# Reading a nanobody interface with an acetyltransferase

The target, an acetyltransferase from the Terrabacteria group: MSPQIVTTLEGLTPAQLGGFFEGWPTPPSPETLHRMLCGSYRIALAMENEQVVGFAQAISDGVLTAFIPSLEVRPEWRGQGLGSRLMDTLLDQLAHLYAVDLCCDDNLIPFYERLGMQRGNAMVRRNYARQSGAR

The starting nanobody: QVQLVESGGRLVQTGGSLRLSCAASGDTSSIRAMGWFRQAPGKEREFVAAIEWKSGNTYYADSVAGRFTISRDNAKNTVALQMNSLKPEDTAIYYCAADVSLFISSGKYYWGQGTQVTVSS

The site consists mostly of target loops, including Gly23–Thr26, Cys103–Asp105 and residues from Ala122 to Gln131. Numbering is sequential along each chain, with no antibody scheme. Every mutation is made in the binder and compared with the baseline, the best design so far. All structures and outcomes are model predictions, so experiments might show different effects on binding.

## The binder's CDR1 and the loops beside it

Problem: Trial 1 makes Phe103→Leu in CDR3. How does it compare?

Solution: It is inferior by the score. Phe103 packs against target Cys103, Cys104, Ala122 and Val124, and its backbone hydrogen-bonds to target Arg126. Leucine keeps only the cysteines, suggesting that it is too small for this hydrophobic patch, although binder Arg32 now reaches Val124.

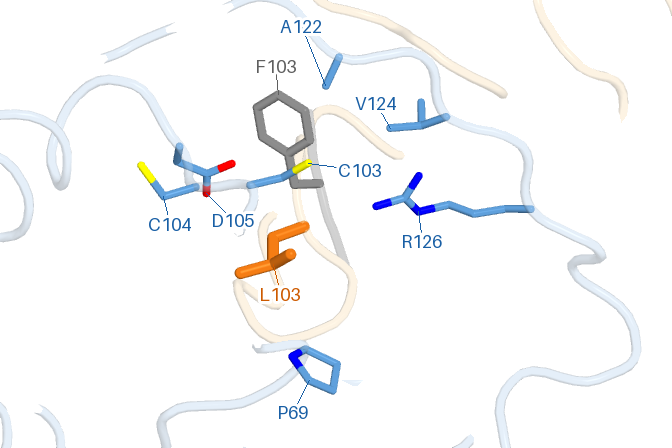
Phe103→Leu near target Cys103, Cys104, Ala122 and Val124, with the old side chain gray, the new one orange and target residues blue. Only one of the repeated predictions is pictured each time, with dashes for its possible hydrogen bonds; the text counts only contacts that most of the models share.

Problem: What follows from Arg32→Asp in CDR1, in trial 2?

Solution: The variant is far inferior by the score. Arg32 only grazes target Tyr128, yet with aspartate the complex cannot be modelled confidently. Charge reversal may be responsible, but the contacts do not say.

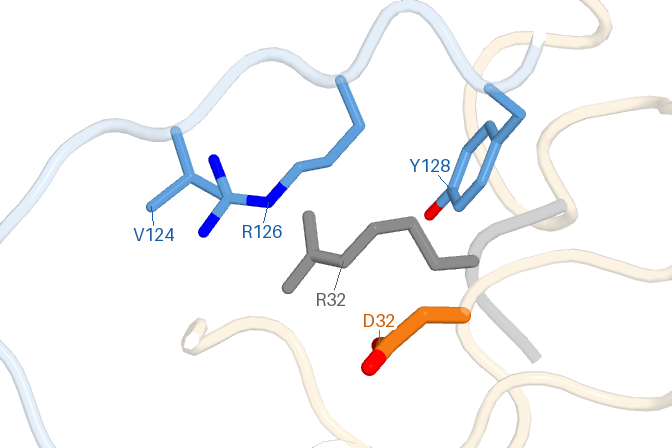
Arg32→Asp with target Val124, Arg126 and Tyr128.

Problem: Trial 3 combines Tyr59→Leu in CDR2 with Ser106→Ala in CDR3. What happens?

Solution: By the score, the pair is inferior, and its placement is uncertain. Tyr59 normally hydrogen-bonds to the backbone of target Arg126 and packs against Asn127 and Tyr128, while Ser106 hydrogen-bonds to target Asp105. Both mutations remove a hydroxyl, and either could matter.

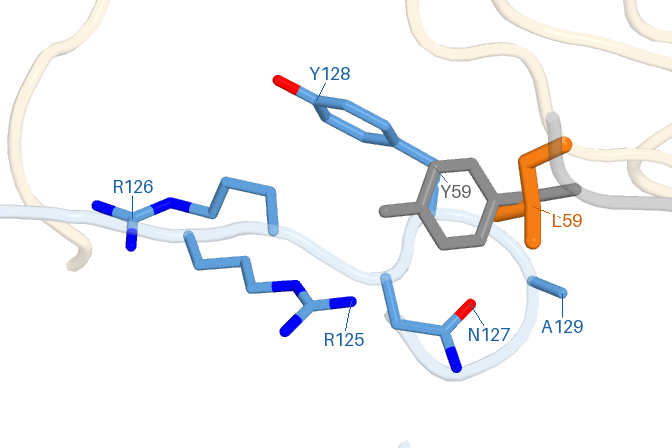
Tyr59→Leu with target Arg126, Asn127 and Tyr128.

Problem: How does Arg32→Ala fare in trial 4?

Solution: It is superior by the score and enters the baseline. Alanine, like arginine, only brushes target Tyr128. The benefit may be indirect, since target Arg126 gains a salt bridge with binder Asp99 and a hydrogen bond with the backbone of binder Ser101.

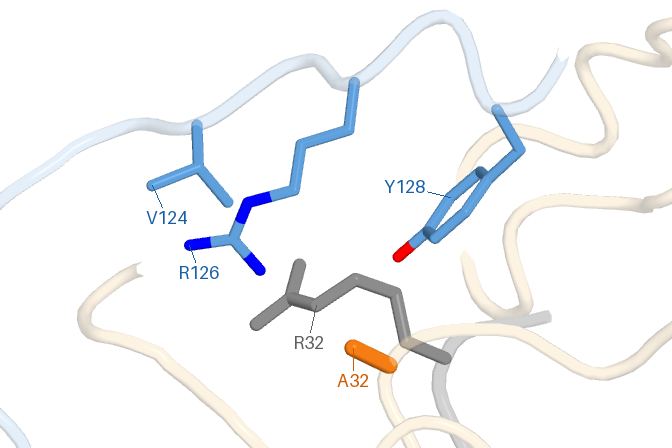
Arg32→Ala with target Val124, Arg126 and Tyr128.

Problem: Trial 5 makes Ser101→Asp and Tyr109→Pro, both in CDR3. What is the result?

Solution: This variant is far inferior by the score, with no reliable placement. In the baseline, Ser101 makes its backbone bond to target Arg126, and Tyr109 packs on target Pro25 and hydrogen-bonds to Gln131. The added charge, lost ring or constrained backbone could each contribute.

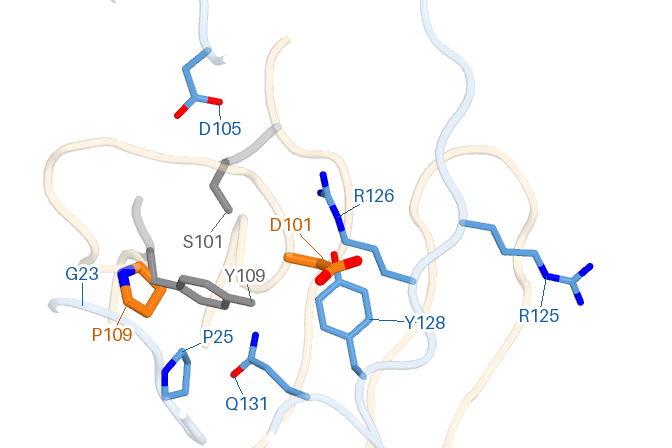
Ser101→Asp and Tyr109→Pro laid onto the baseline's pose, with target Pro25, Arg126 and Gln131.

## Around the target's Arg126 and Tyr128

Problem: Where does Tyr59→His leave the design in trial 6?

Solution: The score rates it inferior. Histidine still packs on target Asn127 and Tyr128, and trades packing on Arg126 for a hydrogen bond to its backbone. However, binder Glu52, Asp99 and Ser101 all lose their bonds to Arg126, so the smaller ring may support this target loop less well.

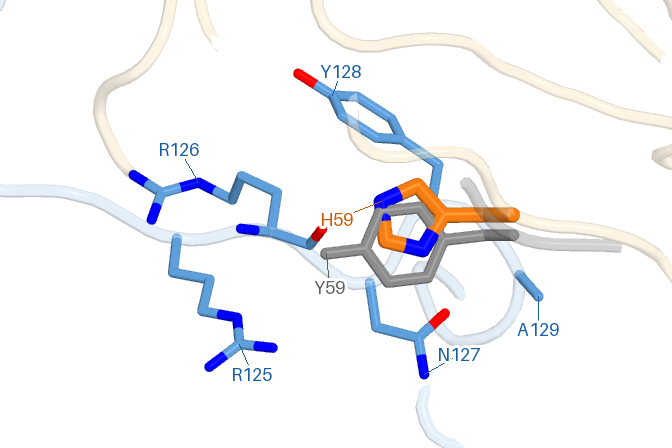
Tyr59→His with target Arg126, Asn127 and Tyr128.

Problem: What does Ser101→Pro do in trial 7?

Solution: It proves far inferior by the score, and no trustworthy complex emerges. Serine bonds to target Arg126 through its backbone. Proline restricts backbone angles and lacks an amide hydrogen, so it may distort this part of CDR3.

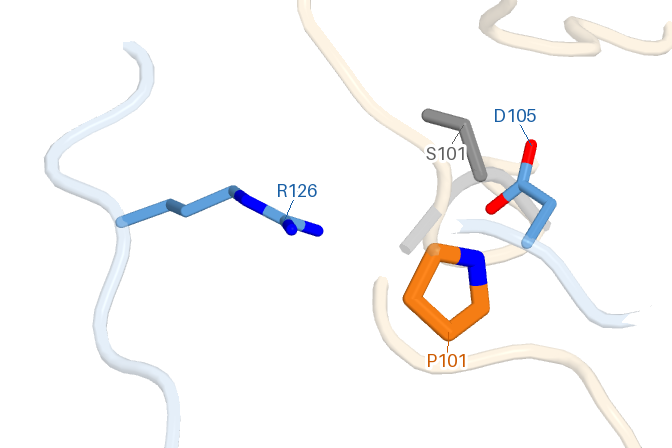
Ser101→Pro laid onto the baseline's pose, with target Asp105 and Arg126.

Problem: Trial 8 pairs Ala50→Tyr with Glu52→Asp in CDR2. How do they fare?

Solution: Together they are inferior by the score. Tyrosine packs on target Tyr128, as alanine already does, while the shorter aspartate loses the bond to the target Arg126 backbone. Binder Asp99 and Ser101 also release Arg126. New packing on target Trp24 and Thr26 apparently does not compensate.

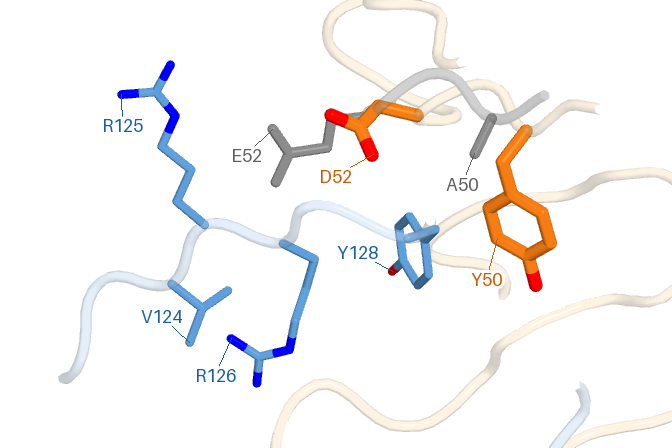
Ala50→Tyr and Glu52→Asp with target Arg126 and Tyr128.

Problem: Trial 9 makes Glu52→Val. What changes?

Solution: The variant is about level by the score, so the baseline stands. Valine replaces the hydrogen bond to the target Arg126 backbone with packing on Tyr128, and binder Tyr59 stops packing on Arg126. That hydrogen bond therefore seems replaceable.

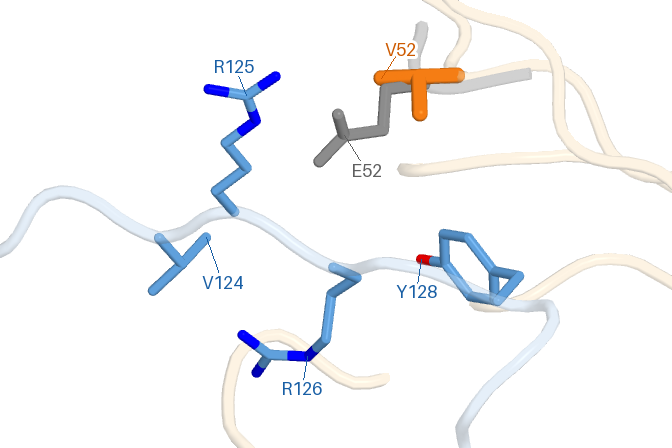
Glu52→Val with target Arg126 and Tyr128.

## The binder's CDR3, from the target's Trp24 to its Asp105

Problem: Trial 10 introduces Ile104→Met and Gly107→Met in CDR3. What is the outcome?

Solution: The pair is superior by the score, and both are carried forward. Met104 keeps isoleucine's contact with target Pro69 and adds Trp24. Met107 packs on target Trp24 and Pro25, where glycine hardly reaches the surface.

Flexible, nonpolar side chains plausibly suit these rings, though neither mutation can be credited separately. The gain comes despite binder Asp99 and Ser101 losing their bonds to target Arg126, and binder Leu102 its backbone bond to target Asp105.

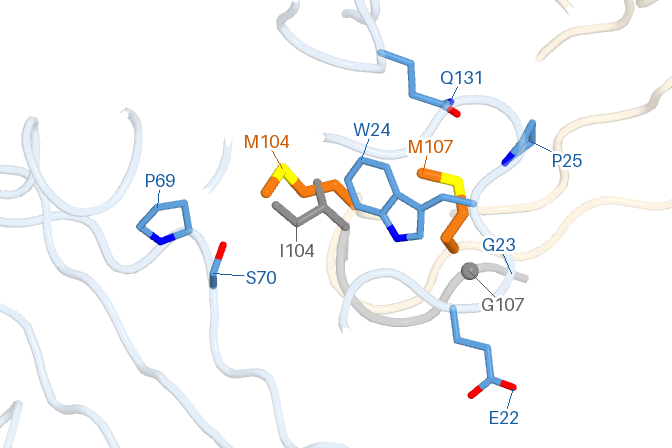
Ile104→Met and Gly107→Met with target Trp24, Pro25 and Pro69.

Problem: How does Tyr109→Pro perform alone, in trial 11?

Solution: By the score it is far inferior, and its position on the target is uncertain. Proline removes the side chain that packs on target Pro25 and hydrogen-bonds to Gln131, and it may also bend CDR3. This mutation could account for trial 5, leaving the effect of Ser101→Asp unknown.

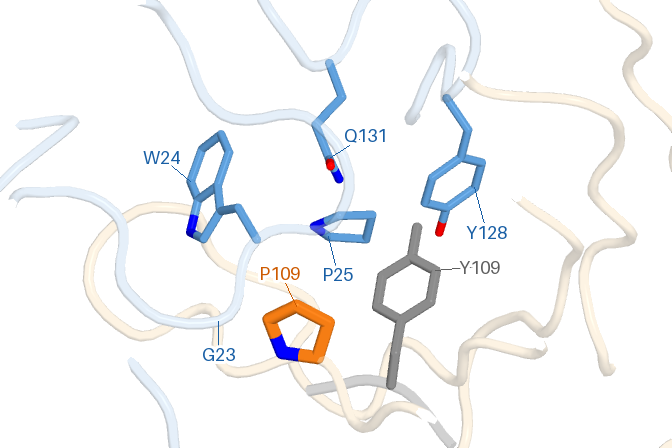
Tyr109→Pro with target Pro25 and Gln131.

Problem: What comes of Leu102→Met in CDR3, in trial 12?

Solution: The score is essentially unchanged, and leucine stays. Methionine keeps the backbone hydrogen bond that Leu102 now makes to target Arg126, but loses packing on target Asp105. Binder Glu52 gains packing on target Tyr128, so the changes may offset each other.

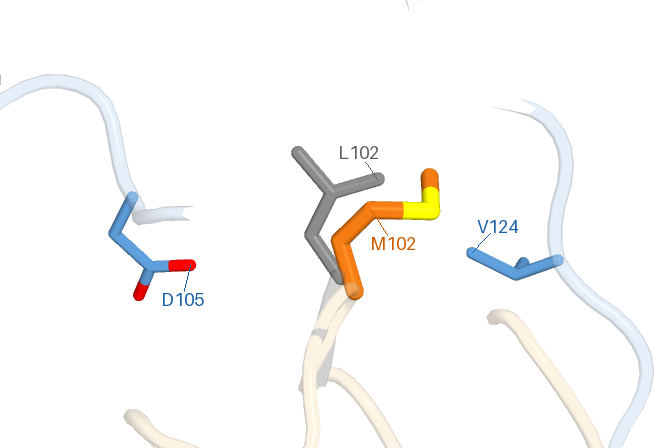
Leu102→Met with target Asp105 and Val124.

## The binder's CDR2 and the target's Arg125–Tyr128 stretch

Problem: Trial 13 makes Tyr59→Trp. How does it compare?

Solution: The two are roughly tied by the score, and tyrosine remains. In this baseline, Tyr59 hydrogen-bonds to the target Arg126 backbone and packs on Asn127 and Tyr128. Tryptophan preserves all of this and adds packing on Arg126, suggesting that either large aromatic hydrogen-bond donor serves.

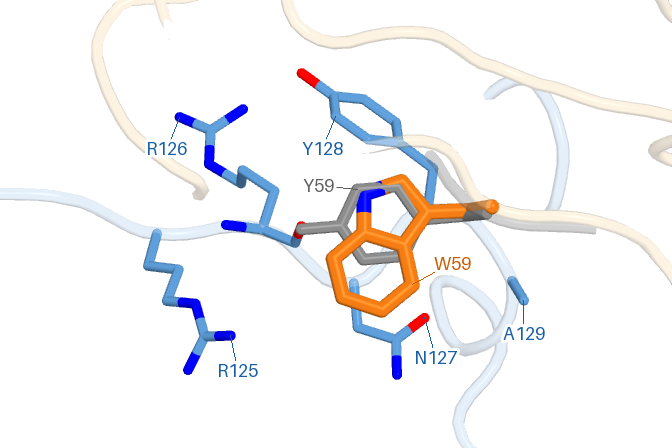
Tyr59→Trp with target Arg126, Asn127 and Tyr128.

Problem: What happens when trial 14 joins Asn57→Asp and Tyr59→Leu in CDR2?

Solution: The combination is far inferior by the score. Asn57 only skims target Arg125, and aspartate finds no lasting partner. Leucine keeps target Asn127 but loses Tyr128 and the Arg126 backbone bond. Binder Met107 also leaves target Pro25, while binder Tyr109 gains Tyr128. Losing Tyr59 is a plausible cause, though leucine is never tested there alone.

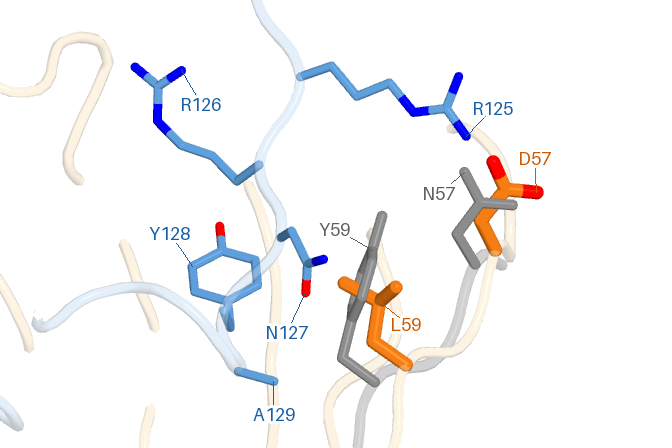
Asn57→Asp and Tyr59→Leu with target Arg125, Arg126, Asn127 and Tyr128.

Problem: Trial 15 makes Glu52→Met in CDR2 and Ser105→Pro in CDR3. What is the result?

Solution: The score marks this variant as far inferior. Methionine packs on target Tyr128, which Glu52 now only brushes. Proline exchanges serine's hydrogen bond to the target Cys103 backbone for packing on target Leu108.

Binder Phe103 gains target Asp105, but binder Tyr59 loses its hold on target Arg126 and Tyr128. Since valine is tolerated at position 52, proline is the likelier cause, but this pair cannot settle it.

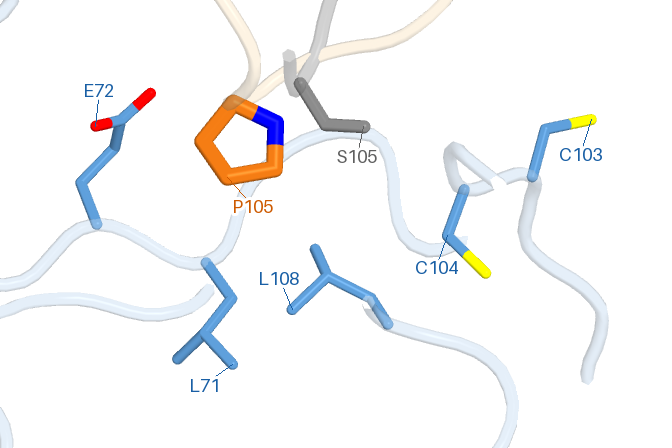
Ser105→Pro with target Cys103, Cys104 and Leu108.

## Around the target's Cys103 and Val124

Problem: How do Phe103→Leu and Met107→Gln fare together in trial 16?

Solution: They are far inferior by the score. Leucine again loses target Ala122 and Val124. Glutamine keeps target Trp24 and gains a hydrogen bond to Gln131, but gives up Pro25. The drop exceeds that of trial 1, hinting that position 107 prefers a nonpolar side chain, although the baselines differ.

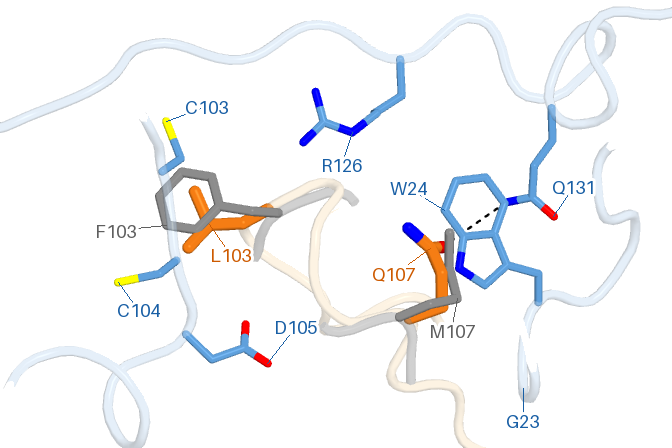
Phe103→Leu and Met107→Gln with target Trp24, Cys103, Cys104 and Gln131.

Problem: Trial 17 makes Ala32→Arg, restoring the starting residue. What follows?

Solution: Arginine is superior by the score and joins the baseline. It lightly touches target Val124 as well as Tyr128, while binder framework residues Phe37 and Arg45 gain packing on target Thr26 and Pro25, respectively. Its own contacts explain little. The reversal of trial 4 suggests that the preference here depends on the rest of the binder, which now carries the two methionines.

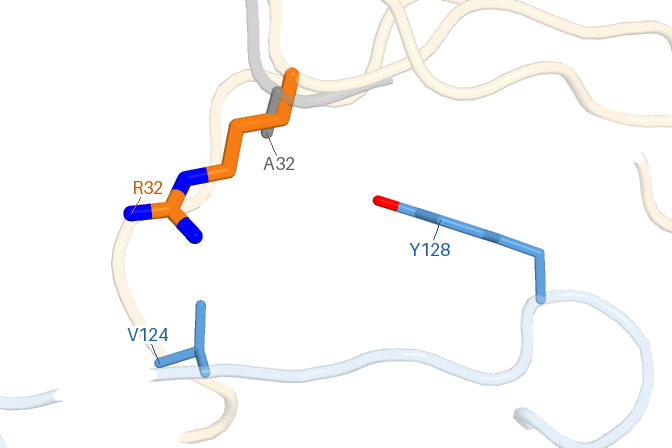
Ala32→Arg with target Val124 and Tyr128.

Problem: What is the effect of Ser105→Gly in trial 18?

Solution: It is inferior by the score. Serine hydrogen-bonds to the target Cys103 backbone, whereas glycine makes no steady contact. Losing the hydroxyl and loosening the loop could both contribute.

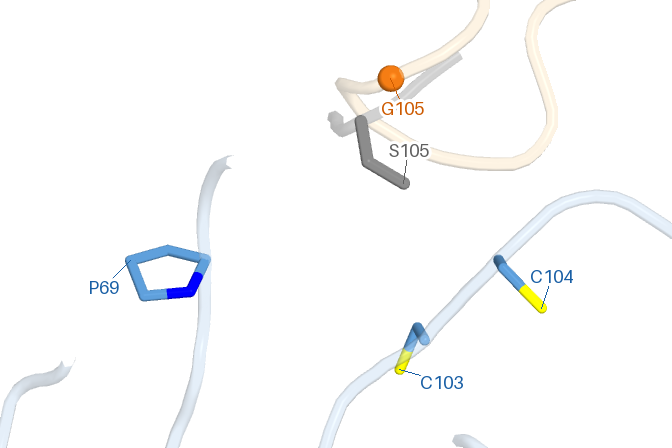
Ser105→Gly with target Pro69, Cys103 and Cys104.

## What the target wants from a binder

The best design comes from trial 17: QVQLVESGGRLVQTGGSLRLSCAASGDTSSIRAMGWFRQAPGKEREFVAAIEWKSGNTYYADSVAGRFTISRDNAKNTVALQMNSLKPEDTAIYYCAADVSLFMSSMKYYWGQGTQVTVSS

It differs from the start only by Ile104→Met and Gly107→Met, is far superior by the score, and has a confidently predicted interface.

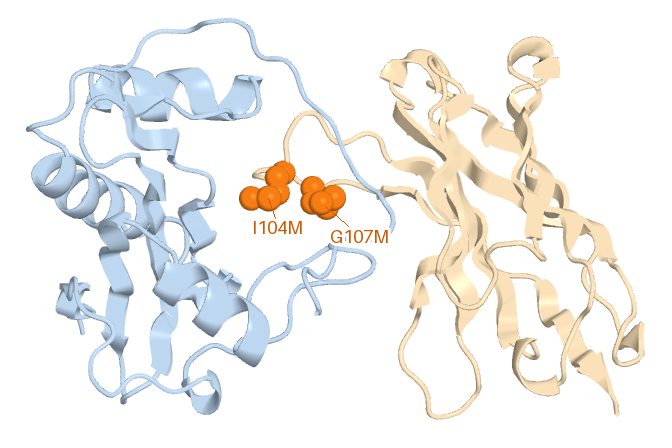
The final complex, with the target pale blue, the binder pale orange and side chains that differ from the start as orange spheres.

The predictions favor nonpolar cover for target Trp24, Pro25 and Pro69, supplied by binder Met104 and Met107. Binder Tyr109, Phe37, Arg45 and Trp111 also surround Pro25. At the target's Cys103, Cys104, Ala122 and Val124, the binder's Phe103 ring is preferred to leucine, with binder Ser105 and Ser106 hydrogen-bonding to target Cys103 and Asp105, respectively.

Along target Arg126–Tyr128, the predictions favor a large aromatic donor, tyrosine or tryptophan, at binder position 59. Binder Ala33, Phe47, Ala50 and Asp99 complete the setting for Tyr128. Binder positions 52 and 102 allow some variation, and position 32 favors arginine once the methionines are present.

In the binder, the predictions argue against aspartate at 32, proline at 101 or 109, smaller side chains at 59 or 103, and glycine or probably proline at 105.